Interviewer: The starting design is a 69-residue minibinder: SDEELIREYKDAKRRLITLQYQYSKALDEGPEENAAALARLRAEMEEIARTFGIEDDLKPRLERVARPR

Its target is an SM-20-related protein from Pseudomonadota, possibly a single domain of it: MLTDVVLDQIAEDLSQQSWSVQTDAIPEEFLIALREQLLHMNQQDFQLAGIGRSQDHMLAPSIRRDKVRWIEGETPAERLWLEWAAHLQRGLNRRLFMGLFSFESHFAHYRPGDFYKKHFDAFRPDGLERGARRELSLVVYLNPDWIDGDGGELVLFDPRSDGEICRIHPQYGTVVVFLSTEVPHEVLPAGRDRYSIAGWFRLNGSLAERPDPPR

The two are predicted to dock like this:
Amino acid sequence: MLTDVVLDQIAEDLSQQSWSVQTDAIPEEFLIALREQLLHMNQQDFQLAGIGRSQDHMLAPSIRRDKVRWIEGETPAERLWLEWAAHLQRGLNRRLFMGLFSFESHFAHYRPGDFYKKHFDAFRPDGLERGARRELSLVVYLNPDWIDGDGGELVLFDPRSDGEICRIHPQYGTVVVFLSTEVPHEVLPAGRDRYSIAGWFRLNGSLAERPDPPR
Amino acid sequence: SDEELIREYKDAKRRLITLQYQYSKALDEGPEENAAALARLRAEMEEIARTFGIEDDLKPRLERVARPR
């Protein structure tokens, strides 16, 4: 589970700079379980990812080319993951009063050369579309032995200057958390398969309705 | 412009996150010792929320965190 020290650091980073990168935030046994599930999944379990939600959902391969498999808690590994995410949610709600209410996540697979062009995960705070209700973005990487020459970095940008502020290799066990409306980012093409879990915490604006199901 | 309004809203939301963190820390250190700081932080958060029309989002959050820890 998460320690108070790590939760405090994430909260401080979010409060000061809108993003945080941690390398000791998720237990090794959880990473092992998730990696083992990933290795036994076949490609038919993954779907091409689109942009937009519900009625506006579309495939846009000129913008993103990853494949995803939504996490519903059907396996022991997925349940460990969801328990860890719930601990993060409670820890940040206590420290930042963010009102994080629900969580959705999926495995993501980028094949060699796949990418995701620069974007925000939510364009309008408390906005009219699903993506705008996302408050906090979460990524966990599952790629052992990643080296500089492999590419595939997550690049974070300053929303005002549009300048690059951070490049993050998708190393096994790296956790990235950022405010969904504040941090534009992209995934650069890699020379090898790149696996992650991407997730989003949402505000209580969907309390009266069931959260949209994964695809 | 719409772009300027969105920027101002994002800056205000960014400021709110910082104030919320400071409020949480002041509560943890001692609500009686920090009563004046808590009042000032709350007033600033409420003013921002009023300016941007998000009082309904902020008010329930503040009520939840005012509970004893």

How does the binder sit?

Designer: Every structure and outcome here is a computed prediction, with no measurement behind it. The binder leads with its first helix. Its R14 hydrogen-bonds to the target backbone at L14, S15 and Q16, its Y21 lies against target A11, E12, S15 and L96, and its Q20 meets the target loop at L96 and F97. From the binder's third helix, R61 and V65 also reach that phenylalanine.

Interviewer: Does T18R in the binder tend to improve binding or spoil it?

Designer: It is predicted to do neither. The threonine, in the first helix, hydrogen-bonds to the backbone of target S15, whereas arginine only grazes target S15 and Q16. Binder R14 trades some hydrogen bonds for a salt bridge to target E182, which may compensate. The start remains the working design.

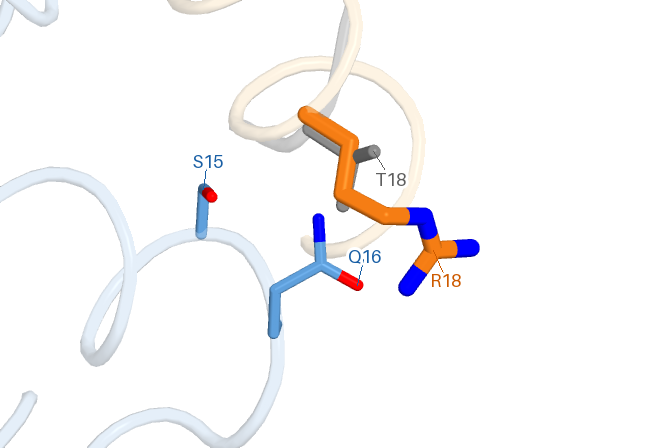
T18R is shown with the old side chain gray, the new one orange, and target S15 and Q16 blue. These views use one predicted model apiece and draw its polar contacts as dashes; the text counts only contacts that most of the models share.

Interviewer: If the working design acquires Q20H, which way does binding move?

Designer: Sharply upward, in the prediction. Glutamine bonds to the backbone of target L96 and F97 and rests on F97. With histidine the pose shifts: the ring bonds to the backbone of target R94 and lies along R95, L96 and F97, while binder L16 and I17 also reach F97. A flat ring that can hydrogen-bond seems to suit this stretch. Q20H is carried forward.

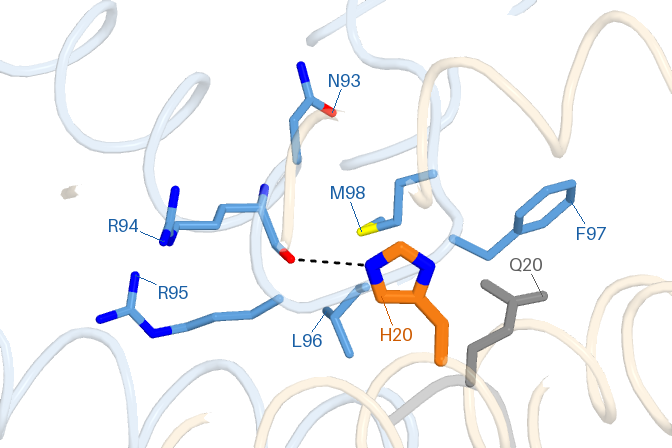
Q20H is shown with target residues N93 through M98.

Interviewer: What is your verdict on R14A: help, hindrance or neither?

Designer: A large predicted hindrance, so arginine stays. It hydrogen-bonds to target S18 and the backbone of L14 and S15, and forms a salt bridge with target E182. The alanine variant cannot be placed reliably, perhaps because a methyl group leaves too much of this site empty.

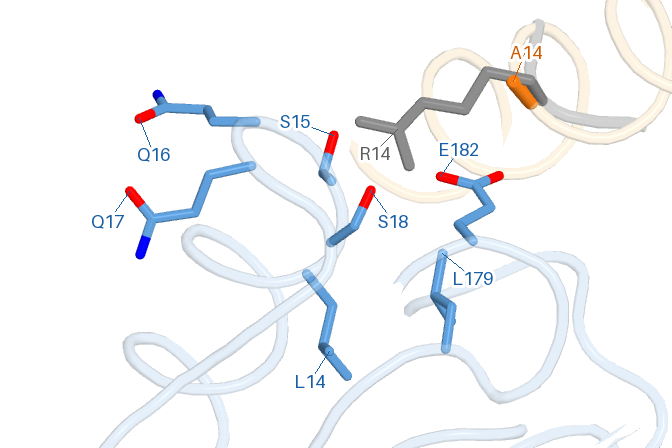
R14A is laid onto the earlier design's pose, near target L14, S15, S18 and E182.

Interviewer: In the third helix, does R61Y improve binding or spoil it?

Designer: It is expected to spoil it. Arginine rests against target F97. Tyrosine keeps that contact and adds hydrogen bonds to target N93 and the G99 backbone, but binder K13 loses its salt bridge to target E135, and binder I17 leaves F97. Accommodating the rigid ring may cost more than it returns, and the edit is dropped.

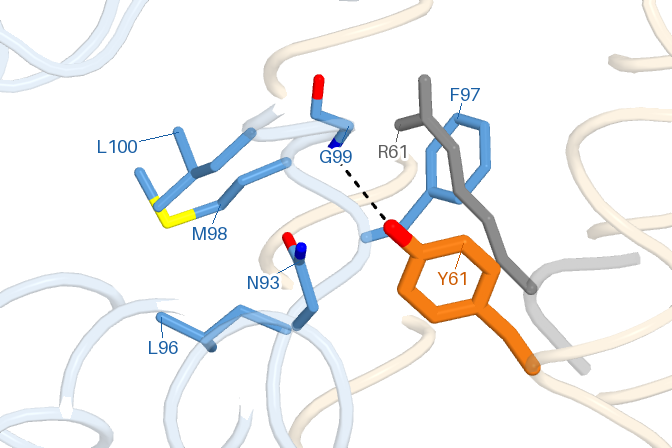
R61Y is shown with target N93, F97 and G99.

Interviewer: Where would binding go with R61S?

Designer: Upward, by the prediction. Serine touches target F97 as arginine does. Binder D57 now reaches F97 too, binder L5 meets target P213, and binder H20 moves its hydrogen bond to the backbone of target R95. The small side chain may let the third helix settle closer. The salt bridge to target E135 goes here as well, so its loss alone cannot explain the tyrosine result. R61S joins the working design.

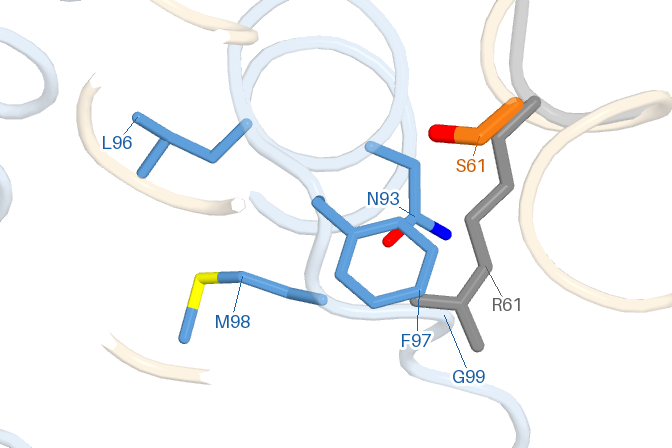
R61S is shown with target N93, L96, F97, M98 and G99.

Interviewer: Is D57A a help, a hindrance or neither?

Designer: Neither, as modelled. This third-helix aspartate touches target F97 and L207 and hydrogen-bonds to S206. Alanine retains only F97, while binder D56 gains a salt bridge to target R210, possibly offsetting the loss. The aspartate stays.

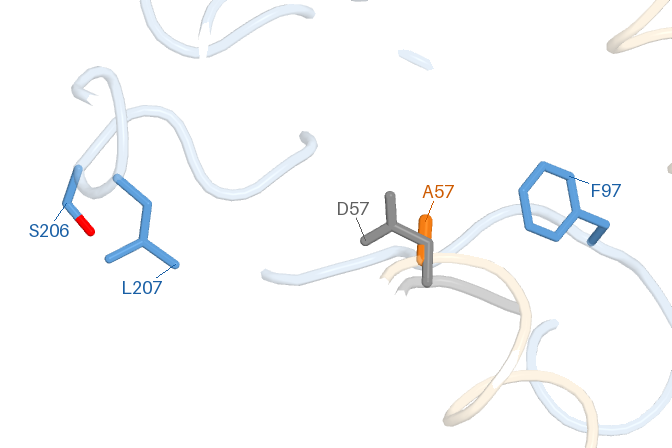
D57A is shown with target F97, S206 and L207.

Interviewer: Does R64A, further along that helix, tend to strengthen or weaken binding?

Designer: It seems to do neither in the prediction. Arginine lies against target N93 and bonds to its backbone, whereas alanine merely brushes target N93 and R94. That bond appears dispensable, though the edit is not adopted.

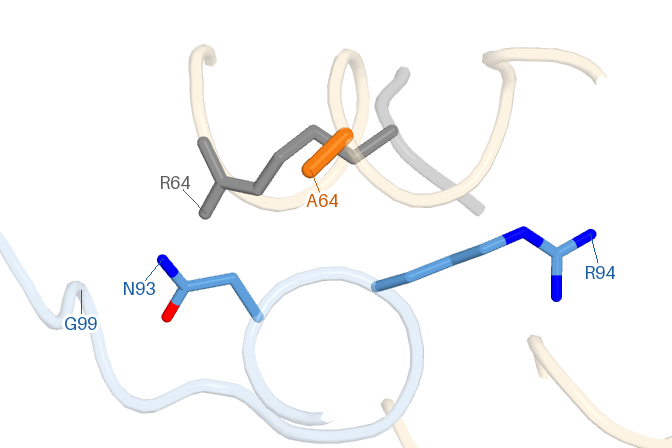
R64A is shown with target N93, R94 and G99.

Interviewer: Suppose the working design takes Y21N. Which way does binding move?

Designer: Steeply downward, as computed. The first-helix tyrosine spans target A11, E12, S15 and L96, and its backbone bonds to that of target R95. With asparagine, no dependable pose emerges. A short polar side chain probably cannot replace the broad aromatic surface, so tyrosine remains.

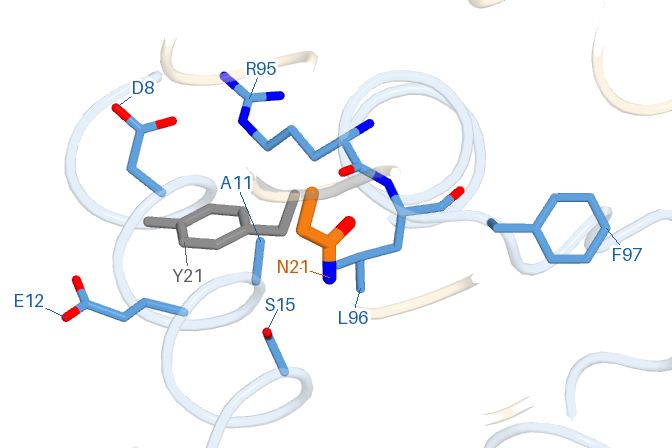
Y21N is laid onto the earlier design's pose, beside target A11, E12, S15, R95 and L96.

Interviewer: And your verdict on H20Q?

Designer: A major predicted hindrance. Histidine lies along target R95, L96 and F97 and bonds to the R95 backbone. Restoring glutamine leaves the binder's placement uncertain, which supports the idea that the ring matters. Histidine is kept.

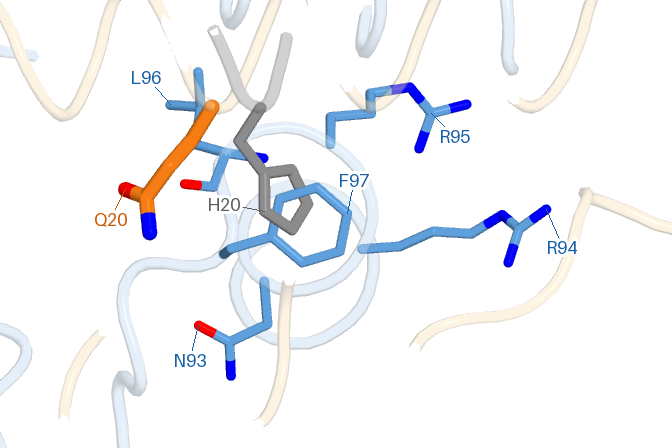
H20Q is shown with target residues N93 through F97.

Interviewer: Does G53A, in the loop before the binder's third helix, improve things or spoil them?

Designer: It is predicted to spoil binding badly. Glycine only skims target P214, and alanine has no consistent target contact. Binder D57 and V65 lose their hydrogen bonds to target S206 and R94, respectively. Glycine allows backbone angles that other residues resist, so the turn may need it to position the helix. It stays.

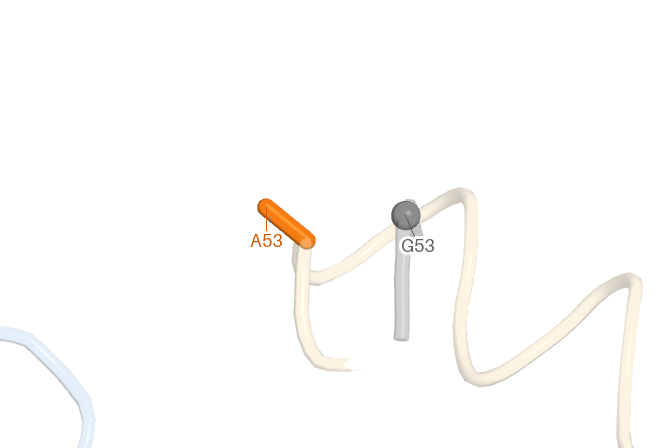
G53A is shown with no target residue close enough to be drawn.

Interviewer: Which direction would H20E take binding?

Designer: Far downward, the prediction says. Histidine rests on target R95, L96 and F97 and bonds to the R95 backbone, but with glutamate the binder finds no convincing position. A negative charge may sit poorly against backbone carbonyls and nonpolar side chains, although neutral glutamine also fares badly, so losing the ring is the likelier shared cause. The working design keeps histidine.

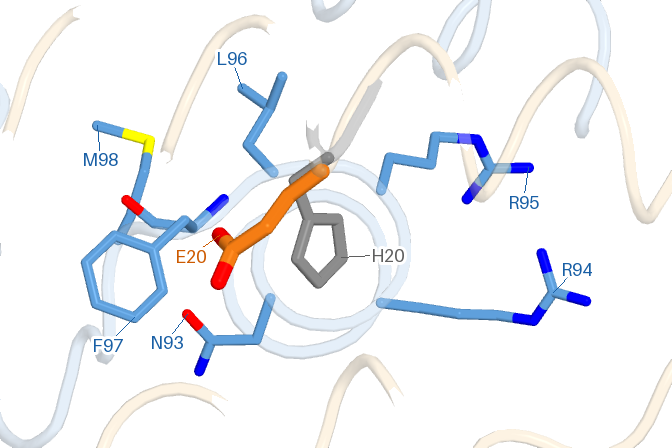
H20E is laid onto the earlier design's pose, beside target residues N93 through M98.

Interviewer: Would you call V65M a help, a hindrance or neither?

Designer: A serious hindrance, as computed. At this third-helix valine, the backbone hydrogen-bonds to target R94. Methionine leans against R94 instead, and binder D28 loses its salt bridge to that arginine. The longer side chain may disturb the polar arrangement there, so valine is retained.

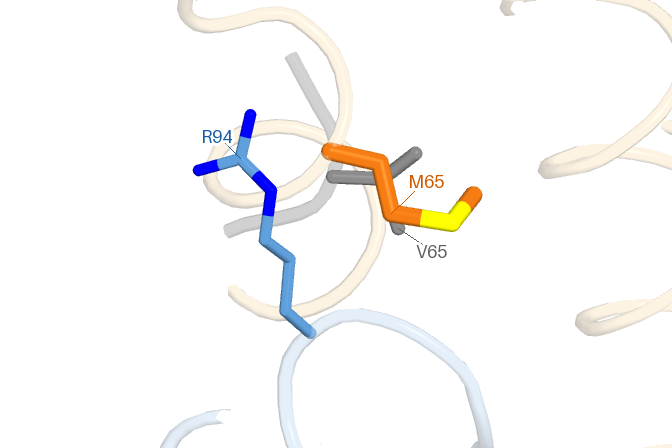
V65M is shown with target R94.

Interviewer: Does L27Y tend to improve or spoil binding?

Designer: It improves it, as modelled. The first-helix leucine has no lasting contact with the target, and tyrosine only just reaches target R94, while binder R67 loses a backbone hydrogen bond to that residue. These contacts do not explain the gain. L27Y enters the working design.

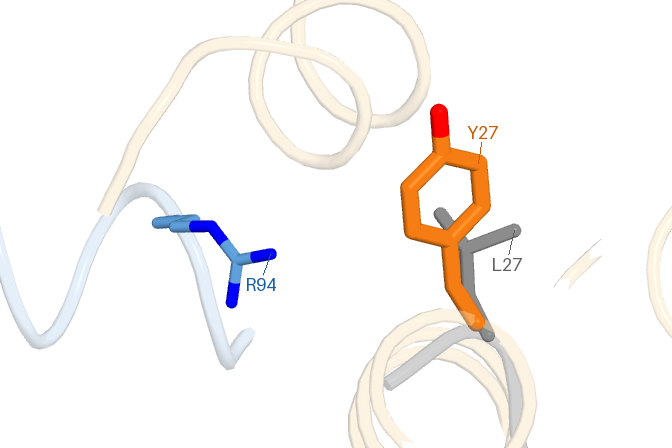
L27Y is shown with target R94.

Interviewer: If the working design acquires H20N, where does binding go?

Designer: It is expected to fall steeply, and the edit is set aside. Histidine's fit along target R95, L96 and F97 gives way to a complex with no trustworthy arrangement. Asparagine can mimic some of histidine's hydrogen bonding, but presumably lacks its reach and packing surface.

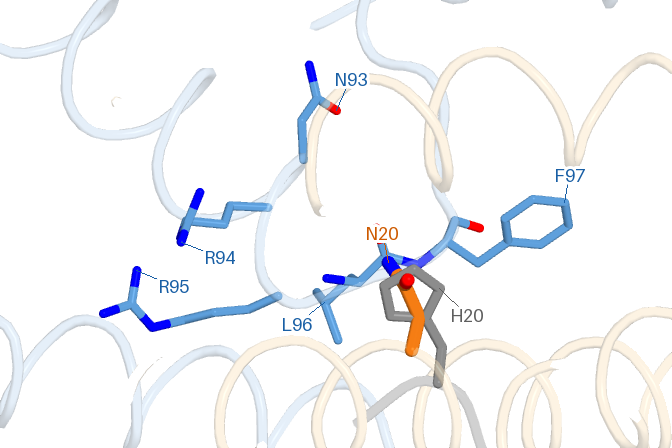
H20N is shown with target residues N93 through F97.

Interviewer: What is your verdict on R14I?

Designer: Neither help nor hindrance, in the prediction. Arginine's bonds to the backbone of target L14 and S15 disappear, and isoleucine rests on target E182. Binder K10 gains a salt bridge to E182, and binder I17 and T18 engage target S15. Given the alanine result on an earlier design, bulk may matter more here than charge. Arginine stays.

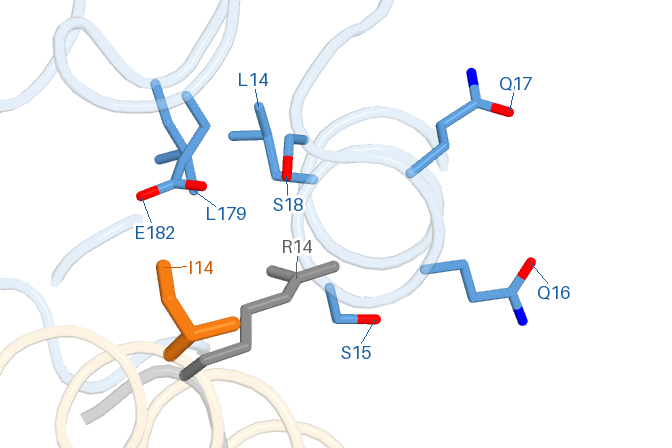
R14I is shown with target L14, S15, L179 and E182.

Interviewer: With binder Y27 present, does H20Q improve binding or spoil it?

Designer: It is predicted to spoil it severely. The pose shifts, and glutamine touches target F97 and bonds to its backbone, without histidine's hold on target R95 and L96. Binder Y23 and S24 gain contacts, but binder L16 leaves target F97, I17 leaves target L96, and Y21 loses its backbone bond to target R95. Histidine appears to set how the first helix sits, and is retained.

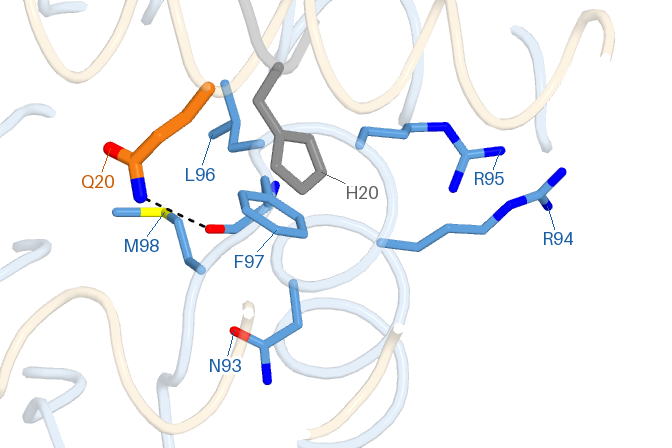
H20Q is shown with target residues N93 through M98.

Interviewer: Which way would binding move with R69K, at the binder's tail?

Designer: Probably nowhere, since the prediction stays flat. Arginine forms salt bridges with target D4 and D8. Lysine loses them, though it still touches target D4 and R94 and sits near the positive charges of target R94 and R95. Salt bridges on a potentially mobile tail may contribute little. The working design is unchanged.

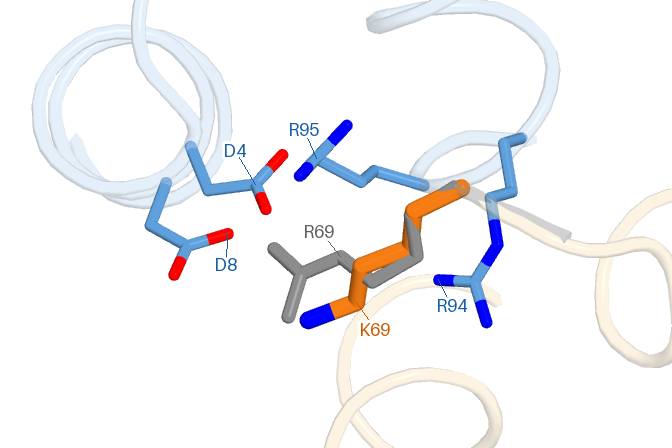
R69K is shown with target D4, D8, R94 and R95.

Interviewer: Is S61T a help, a hindrance or neither?

Designer: A large predicted hindrance, so serine stays. Both residues touch target F97, and the contacts offer no explanation. Threonine branches next to the backbone, which might strain the helix or crowd its neighbours.

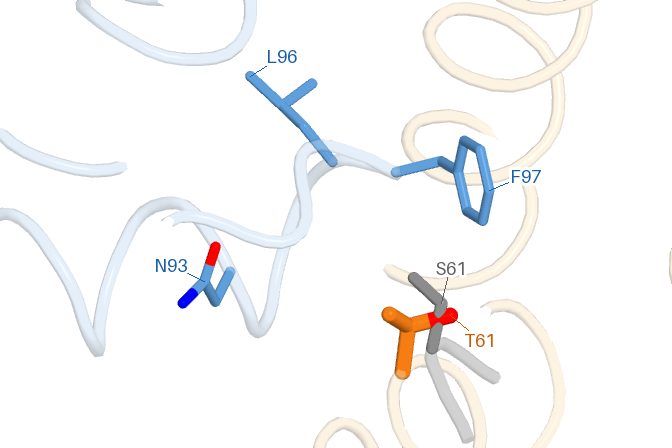
S61T is shown with target N93, L96 and F97.

Interviewer: Which design comes out best overall?

Designer: Q20H+R61S+L27Y, which has a confidently modelled interface and is predicted to bind far better than the start. Its sequence is: SDEELIREYKDAKRRLITLHYQYSKAYDEGPEENAAALARLRAEMEEIARTFGIEDDLKPSLERVARPR

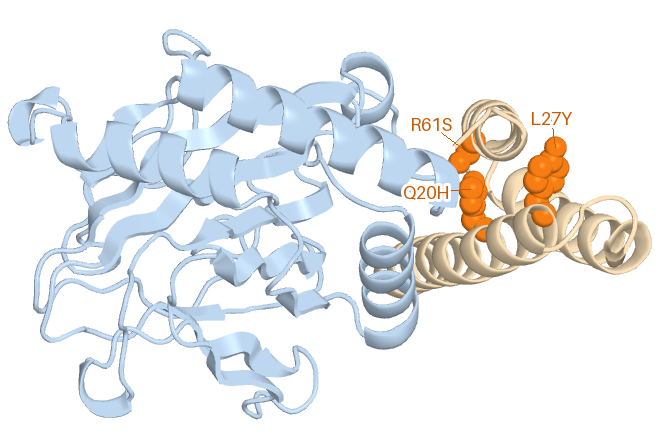
The whole final complex is shown with the target pale blue, the binder pale orange, and the side chains of Q20H+R61S+L27Y as orange spheres.

Interviewer: What does this target want from a binder?

Designer: The predictions favor a close fit along target N93 through F97, with binder L16, H20, I54, D57, L58 and S61 gathered around F97. On the binder, they favor histidine at 20 for packing and backbone hydrogen bonding, tyrosine at 21 for its broad surface, and serine at 61. Tyrosine is preferred at 27 for unclear reasons, and position 14 accepts arginine or isoleucine. Positions 18, 57, 64 and 69 tolerate the edits tried.

They disfavor glutamine, asparagine or glutamate at binder position 20, shrinking 14 to alanine or 21 to asparagine, tyrosine or threonine at 61, methionine at 65, and alanine in place of the loop glycine at 53.